# Substitutions in a minibinder against a DUF507 family protein

The binder covered a largely helical surface of a DUF507 family protein, where nonpolar side chains from the helices and an intervening loop formed a patch bordered by charged and polar residues.

Target sequence: MRLPPPLIELISRRALQSLAARGIITSDHPERTAERVARLISADLSMEDAITEEARLLLAEHQEQIRGMDLEYHQLLARAKGQIAQRRGYLLSTGPGKLSREKLHDLAGKIFDLLLEDTDVEYFVKDQELRNQLLRALETELAKDTAREARARQKVLNIKRRIPEDSPEFHALFQQFYRELLDKEG

Starting binder, 68 residues: RRRRRRRDNRDSRDRRRRLRRRRAILRLLALLERRIEASSDGEELESAQILYRVFADVFGTFFRRRRR

Folding the sequences together gives this model.
Amino acid sequence: MRLPPPLIELISRRALQSLAARGIITSDHPERTAERVARLISADLSMEDAITEEARLLLAEHQEQIRGMDLEYHQLLARAKGQIAQRRGYLLSTGPGKLSREKLHDLAGKIFDLLLEDTDVEYFVKDQELRNQLLRALETELAKDTAREARARQKVLNIKRRIPEDSPEFHALFQQFYRELLDKEG
Amino acid sequence: RRRRRRRDNRDSRDRRRRLRRRRAILRLLALLERRIEASSDGEELESAQILYRVFADVFGTFFRRRRR
Repeated sequence: MRLPPPLIELISRRALQSLAARGIITSDHPERTAERVARLISADLSMEDAITEEARLLLAEHQEQIRGMDLEYHQLLARAKGQIAQRRGYLLSTGPGKLSREKLHDLAGKIFDLLLEDTDVEYFVKDQELRNQLLRALETELAKDTAREARARQKVLNIKRRIPEDSPEFHALFQQFYRELLDKEG
Repeated sequence: RRRRRRRDNRDSRDRRRRLRRRRAILRLLALLERRIEASSDGEELESAQILYRVFADVFGTFFRRRRR
């Protein structure tokens, strides 16, 4: 999944806390509201994993024919994912980074619909402004995660042994430091 | 007994490779087209249509690359 579950939980909580601190929303049960938002994001991003697996299985049924074509598998996979997603009305995140701005806009709309129906929640801005503020809060939290990744990478680079960046050991230590940083904010 | 030595230049080898690829894609497209026409099962039809569009798009890309 594009975002690890602990990150989804953190960004959900911090985005809602940010809006509450600014008087944009209130919740009678802030932790419960954050959990609902986190589940929504996780369910949405899990659909991409399912689409990817379906695309892989579809291409695997014709593996011998495709092998004879001398085509790049990754390109075929991306095209198959696109076709499946289009038929299901699912917006795939594209481009560099964790989630495209278009994908975040889509998620912000779904989160808005969730908050509109949540009896714990009141908001004190117009509908479109709440959607805009949700998008900005998500963008802010993902930018913080990029900084967190940079800090974790720097921690690995500070190790005196000089571990190659393309090595499995570098990746393991990076994930360890990244997870430690993520847990401190949790 | 003389070993077959072919001095394939890069252009000739590339052309034969592209021709083989083109034929293979066309064969798969023909298969999928027949499956689409014969299919009464919505899931099987959808799978064939997805694959057809994937490889039709790939085939169109190869035609456009042939501009001088």

All structures and binding outcomes were computed, and none was measured. Initially, the binder's first helix lay against the target around Met69, while its second ran from target Arg87 past Arg79 to Leu71. Each mutant was made from the baseline, the best design up to that point.

## R17K/Q49I

By the model, R17K/Q49I was about as likely to bind as the starting design, which remained the baseline. Binder position 17 grazed target Asp70 with either side chain. Ile49 gave up a hydrogen bond to target Arg87, but binder Glu46 gained a salt bridge to that arginine, perhaps compensating.

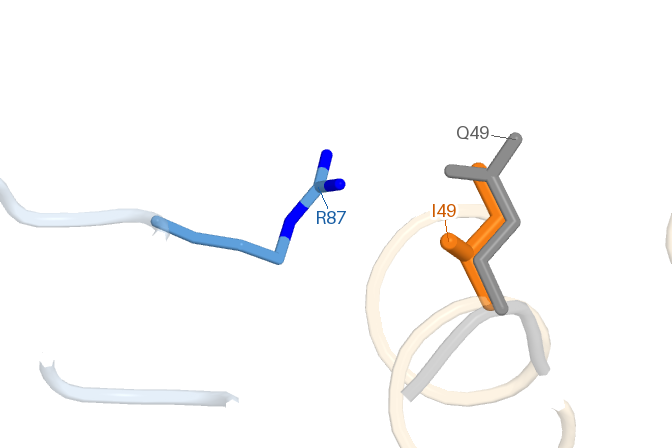
Q49I beside target Arg87, with the old side chain gray, the new one orange and target residues blue. In every panel, a dashed line is a polar contact in that particular model; some don't hold up in repeat predictions, and the text doesn't count them.

## R17H/F55V/V58L

R17H/F55V/V58L was predicted to be less likely to bind and was dropped. Binder Phe55 had contacted target Ile66, Met69 and Leu76, whereas valine reached only Met69. Binder position 58 traded target Leu71 for Leu76, and His17 made no stable contact. Reduced nonpolar coverage was a plausible cause, although binder Arg21 also lost its salt bridge to target Asp70.

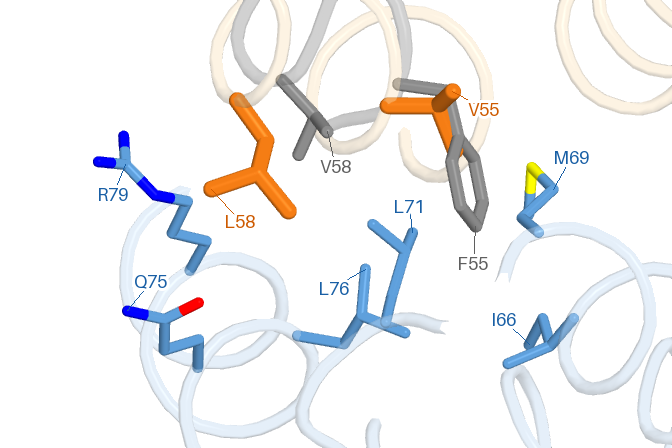
F55V and V58L with target Ile66, Met69, Leu71, Leu76 and Arg79.

## I50F/V54I

The model rated I50F/V54I far less likely to bind, and it was discarded. In the second helix, Ile50 had sat among target Leu58, Gln83, Ile84 and Arg87, and Val54 against target Arg79 and Ala80. Larger side chains may have crowded these sites, but the mutant could not be placed reliably.

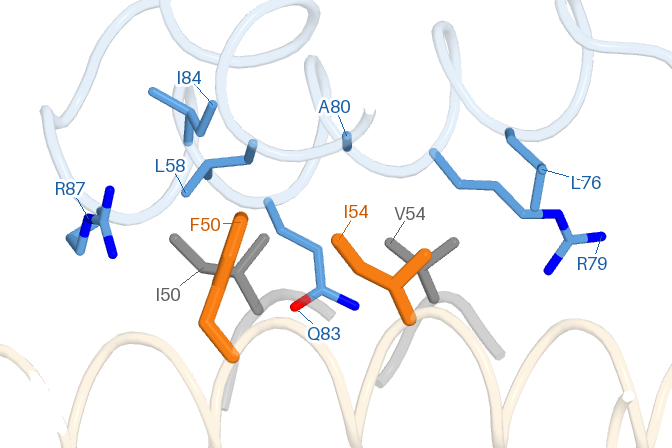
I50F and V54I with target Leu58, Arg79, Ala80, Ile84 and Arg87.

## L28V/L31E

L28V/L31E left the modelled likelihood of binding essentially unchanged and was not kept. In the first helix, Val28 retained target Met69 and added Gln65, while Glu31 remained peripheral. A new salt bridge from binder Arg35 to target Glu61 may have offset the lost contact between binder Phe55 and target Leu76.

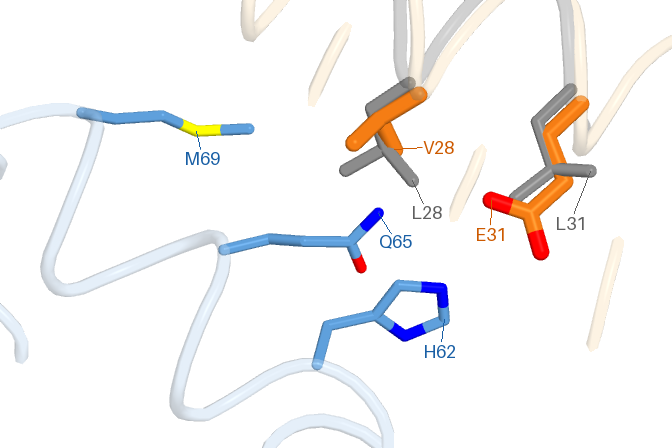
L28V and L31E near target His62, Gln65 and Met69.

## L28F/L31M

L28F/L31M was more likely to bind, by the model, and became the baseline. Where binder Leu28 had rested on target Met69 alone, phenylalanine spanned His62, Gln65 and Met69. Binder Phe55 also gained target Leu59. The broad ring probably covered this surface better, and Met31 only brushed the target, but neither substitution was tested alone.

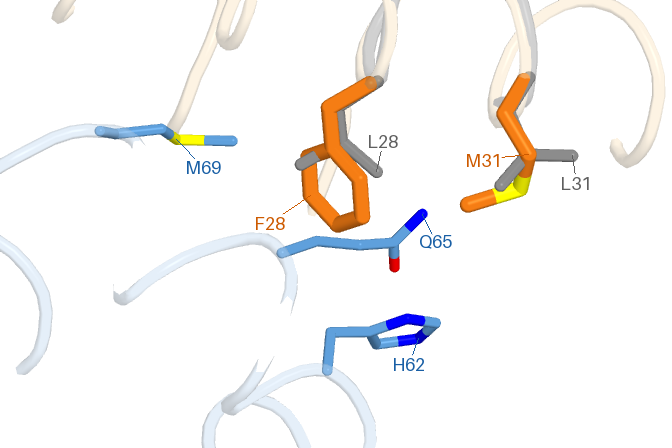
L28F and L31M near target His62, Gln65 and Met69.

## R21Y/E37R

With R21Y/E37R, predicted binding was about as likely as before, and the baseline stood. Binder Arg21 had formed a hydrogen bond to the target's Met69 backbone and a salt bridge to its Asp70. Tyrosine instead lay against target Gly68, Met69 and Asp70, apparently an even exchange. Binder position 37 stayed outside the interface.

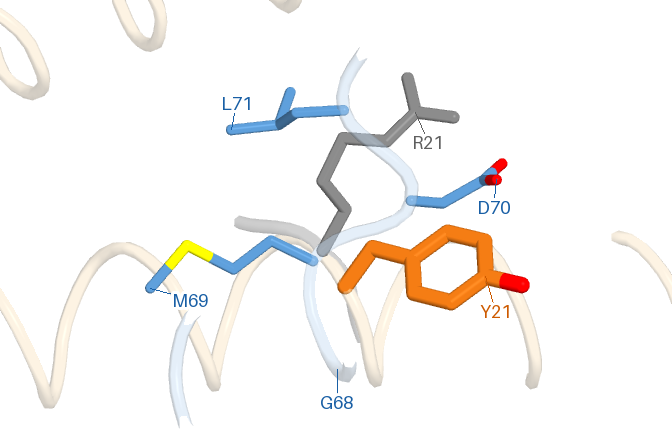
R21Y beside target Gly68, Met69, Asp70 and Leu71.

## R17S/I50F

R17S/I50F came out far less likely to bind in the model and was rejected. Salt bridges to target Asp70 disappeared from binder positions 17 and 21. Phe50 kept target Ile84 and Arg87 but lost Leu58. Both mutants containing I50F had fared badly, suggesting that the ring fitted poorly, although each carried a second substitution.

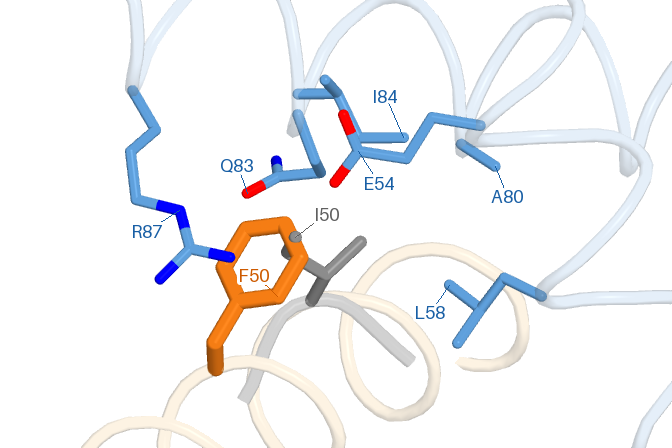
I50F among target Leu58, Gln83, Ile84 and Arg87.

## A24V/I25Y/T61S

A24V/I25Y/T61S lowered the computed likelihood of binding and was set aside. Binder Val24 still touched target Met69. Tyr25 gained a hydrogen bond to that methionine's backbone, but binder Arg21 lost its own, and both Arg21 and Phe62 lost target Leu71. The bulky tyrosine may have displaced its neighbours. Binder Ser61 also gave up a faint contact with target Arg79.

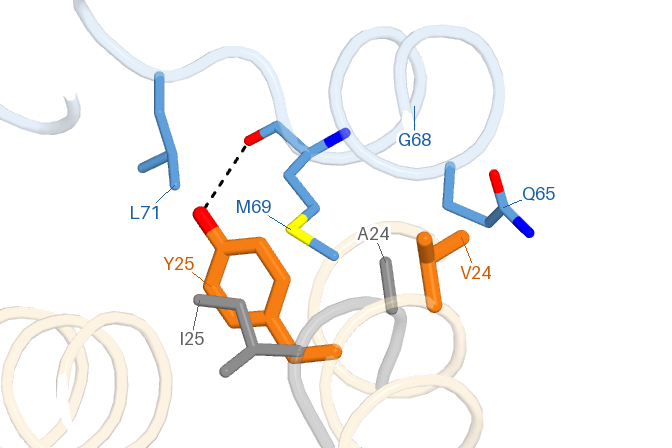
A24V and I25Y with target Gln65, Gly68, Met69 and Leu71.

## F28M/E46I/F62L

The model found F28M/E46I/F62L about as likely to bind as the baseline, which was retained. Binder Met28 reached the same target residues as phenylalanine, suggesting that coverage mattered more than aromaticity. Ile46 replaced a salt bridge to target Arg88 with packing against Arg87, and binder Leu62 only skimmed target Leu71.

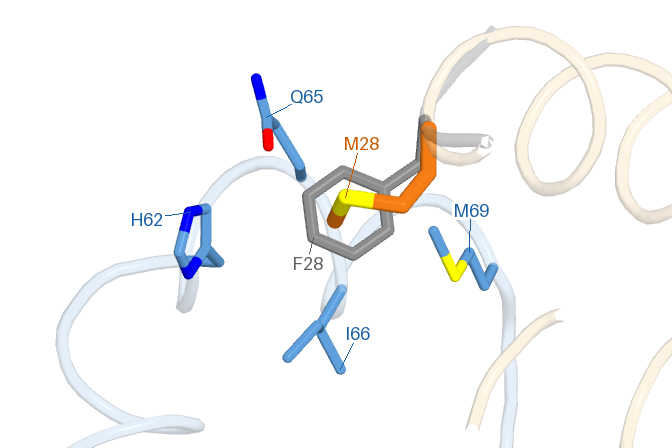
F28M with target His62, Gln65, Ile66 and Met69.

## D57E/V58T/F62L

D57E/V58T/F62L was predicted to be more likely to bind and was carried forward as the baseline. The longer Glu57 kept the salt bridge to target Arg79 and also packed against it. Binder Thr58 hydrogen-bonded to the same arginine while touching target Leu71 and Leu76, a mixed setting suited to its hydroxyl and methyl groups. Leu62 made less contact with target Leu71 than phenylalanine had. Fuller engagement of Arg79 plausibly explained the gain, though no substitution was isolated.

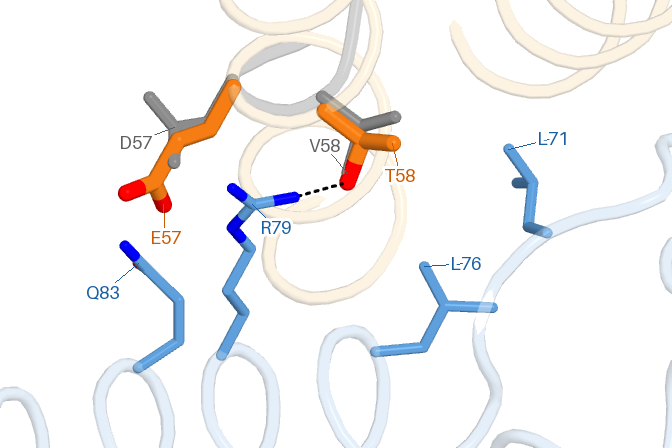
D57E and V58T with target Leu71, Leu76, Arg79 and Gln83.

## R10M/T61E

R10M/T61E made no appreciable difference to the predicted likelihood of binding and was not adopted. Binder position 10 lay outside the interface. Thr61 already hydrogen-bonded to target Arg79, so glutamate's salt bridge there and hydrogen bond to target Gln75 may have offered little extra.

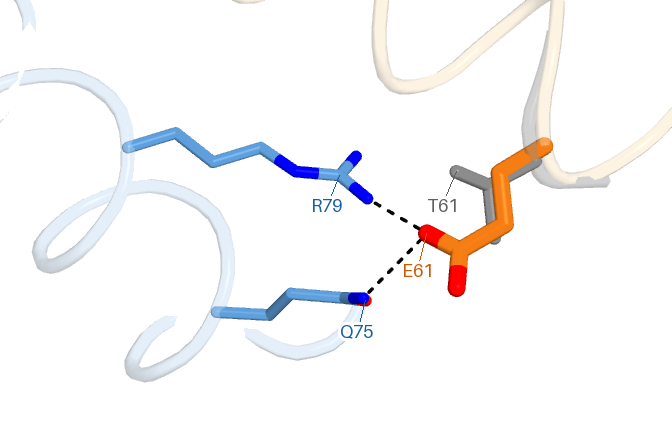
T61E beside target Gln75 and Arg79.

## F28Y/V54D

By the model, F28Y/V54D was far less likely to bind, and it was dropped. Binder Tyr28 preserved the ring's contacts and added a hydrogen bond to target His62. Asp54 touched target Leu76 instead of Arg79 and Ala80. Burying a carboxylate in valine's place, at the cost of its hydration, was the likelier cause.

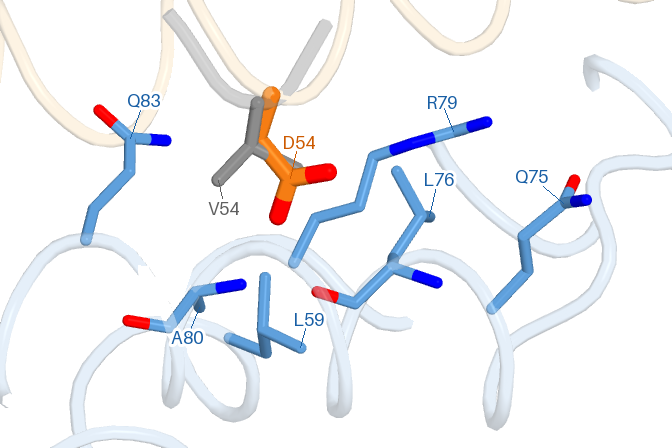
V54D among target Leu76, Arg79, Ala80 and Gln83.

## I25M/I50M

I25M/I50M was computed to be less likely to bind and was not retained. Both methionines preserved the isoleucines' contacts, and Met50 added target Gln83, while binder Gln49 lost its hydrogen bond to target Arg87. With other contacts gained nearby, these changes did not clearly explain the decline. Ordering flexible side chains may have carried a cost.

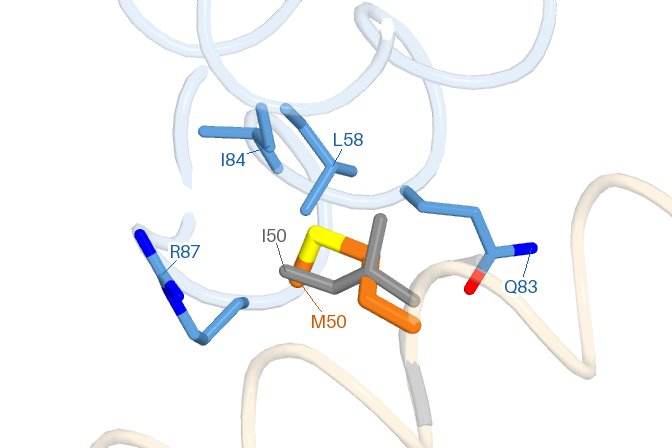
I50M among target Leu58, Gln83, Ile84 and Arg87.

## R17P/R53F

For R17P/R53F, the modelled chance of binding held level, as did the baseline. Pro17 lost only a marginal contact with target Asp70. Phe53 remained against target Gln83 and removed a positive charge near target Arg87, suggesting that this repulsion had cost little.

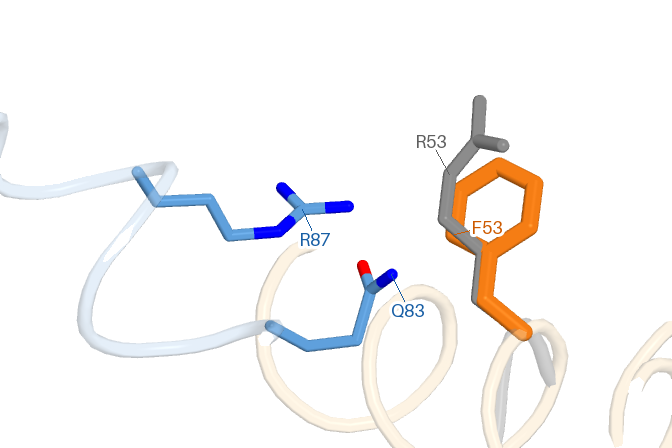
R53F beside target Gln83 and Arg87.

## F55Y/E57A/L62V

F55Y/E57A/L62V made binding far less likely in the model and was discarded. Tyr55 kept phenylalanine's contacts but brought a hydroxyl into a nonpolar pocket, and Ala57 lost the salt bridge to target Arg79. Either could have been responsible. Binder position 62 remained marginal.

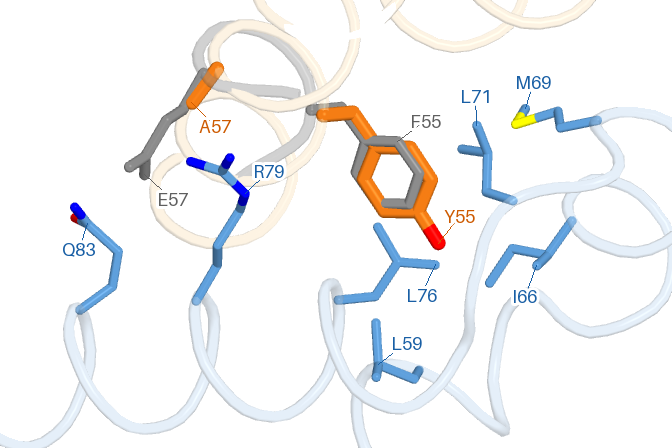
F55Y and E57A with target Leu59, Ile66, Met69, Leu71, Leu76 and Arg79.

## S12P/R53P/T58V

S12P/R53P/T58V was roughly as likely to bind, by the model, and did not replace the baseline. Pro12 lay off the interface, and Pro53 still touched target Gln83. Binder Val58 packed against target Leu71 and Arg79. Hydrogen bonds to that arginine from binder positions 58 and 61 vanished, suggesting that neither was essential.

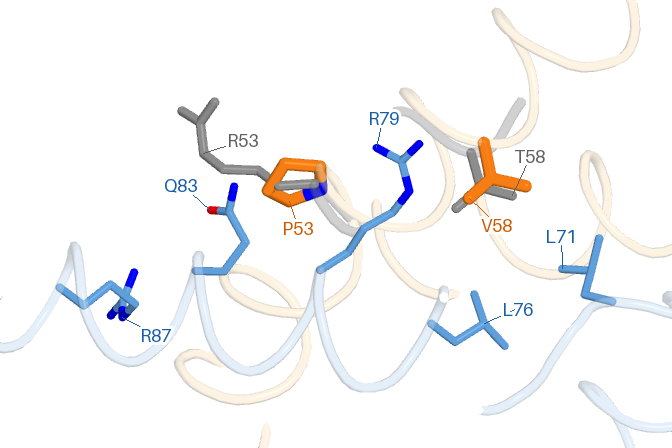
R53P and T58V with target Leu71, Leu76, Arg79, Gln83 and Arg87.

## E46A/L51F/F55K

The model judged E46A/L51F/F55K far less likely to bind, and it was rejected. No reliable complex emerged. Binder Glu46 had touched target Arg87, Leu51 had rested on target Leu58 and His62, and Phe55 had filled the nonpolar pocket. A charged lysine in that pocket was a probable liability, though the other substitutions could have contributed.

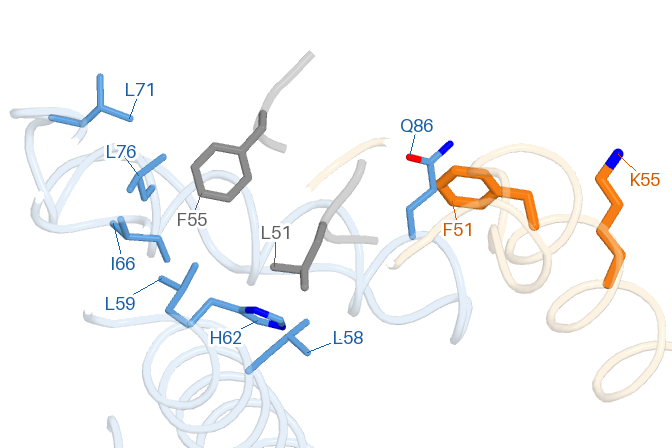
L51F and F55K laid onto the earlier design's pose, with target Leu58, Leu59, His62, Ile66, Leu71 and Leu76.

## R21K/E57P

R21K/E57P was less likely to bind according to the model, leaving the baseline in place. Binder Lys21 traded packing against target Met69 and Leu71 for a salt bridge to Asp70. Pro57 lost glutamate's contacts with target Arg79 and may also have strained the second helix.

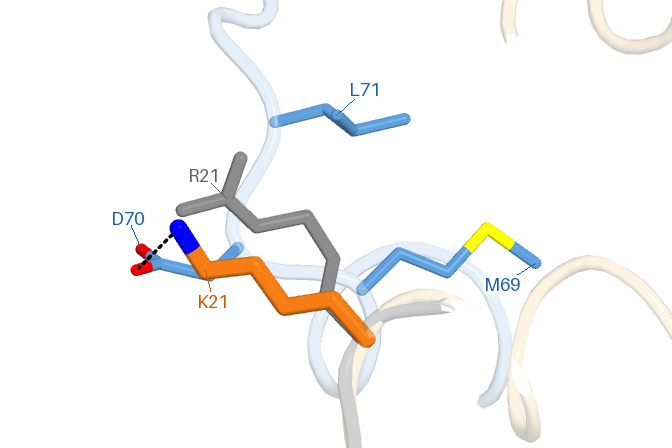
R21K beside target Met69, Asp70 and Leu71.

## The resulting design

The best design combined L28F/L31M with D57E/V58T/F62L. By the model, it was far more likely to bind than the start, and its interface was predicted with confidence.

Final sequence: RRRRRRRDNRDSRDRRRRLRRRRAILRFLAMLERRIEASSDGEELESAQILYRVFAETFGTLFRRRRR

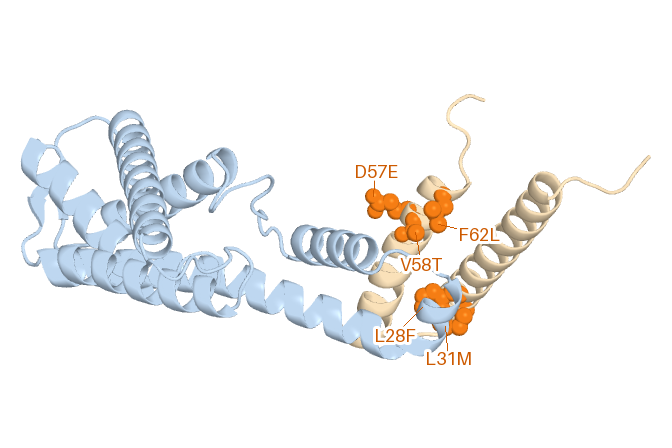
The final complex, with the target pale blue, the binder pale orange and side chains that differ from the start as orange spheres.

The predictions favored a closely fitted nonpolar core. Binder Phe55 occupied the pocket of target Leu59, Ile66, Met69, Leu71 and Leu76, with aliphatic Ile50, Leu51 and Val54 alongside. On the first helix, they favored Ile25 against the target's Met69 and Leu71, and a far-reaching nonpolar residue at position 28, phenylalanine or possibly methionine. At the rim, they favored an acidic residue at binder position 57, paired with target Arg79, while position 58 accepted threonine or valine.

Because substitutions came in groups, the features to avoid were inferred: charge at binder positions 54 or 55, a smaller or hydroxyl-bearing residue at 55, aromatic or more flexible replacements for the isoleucines at 25 and 50, and loss of the carboxylate at 57.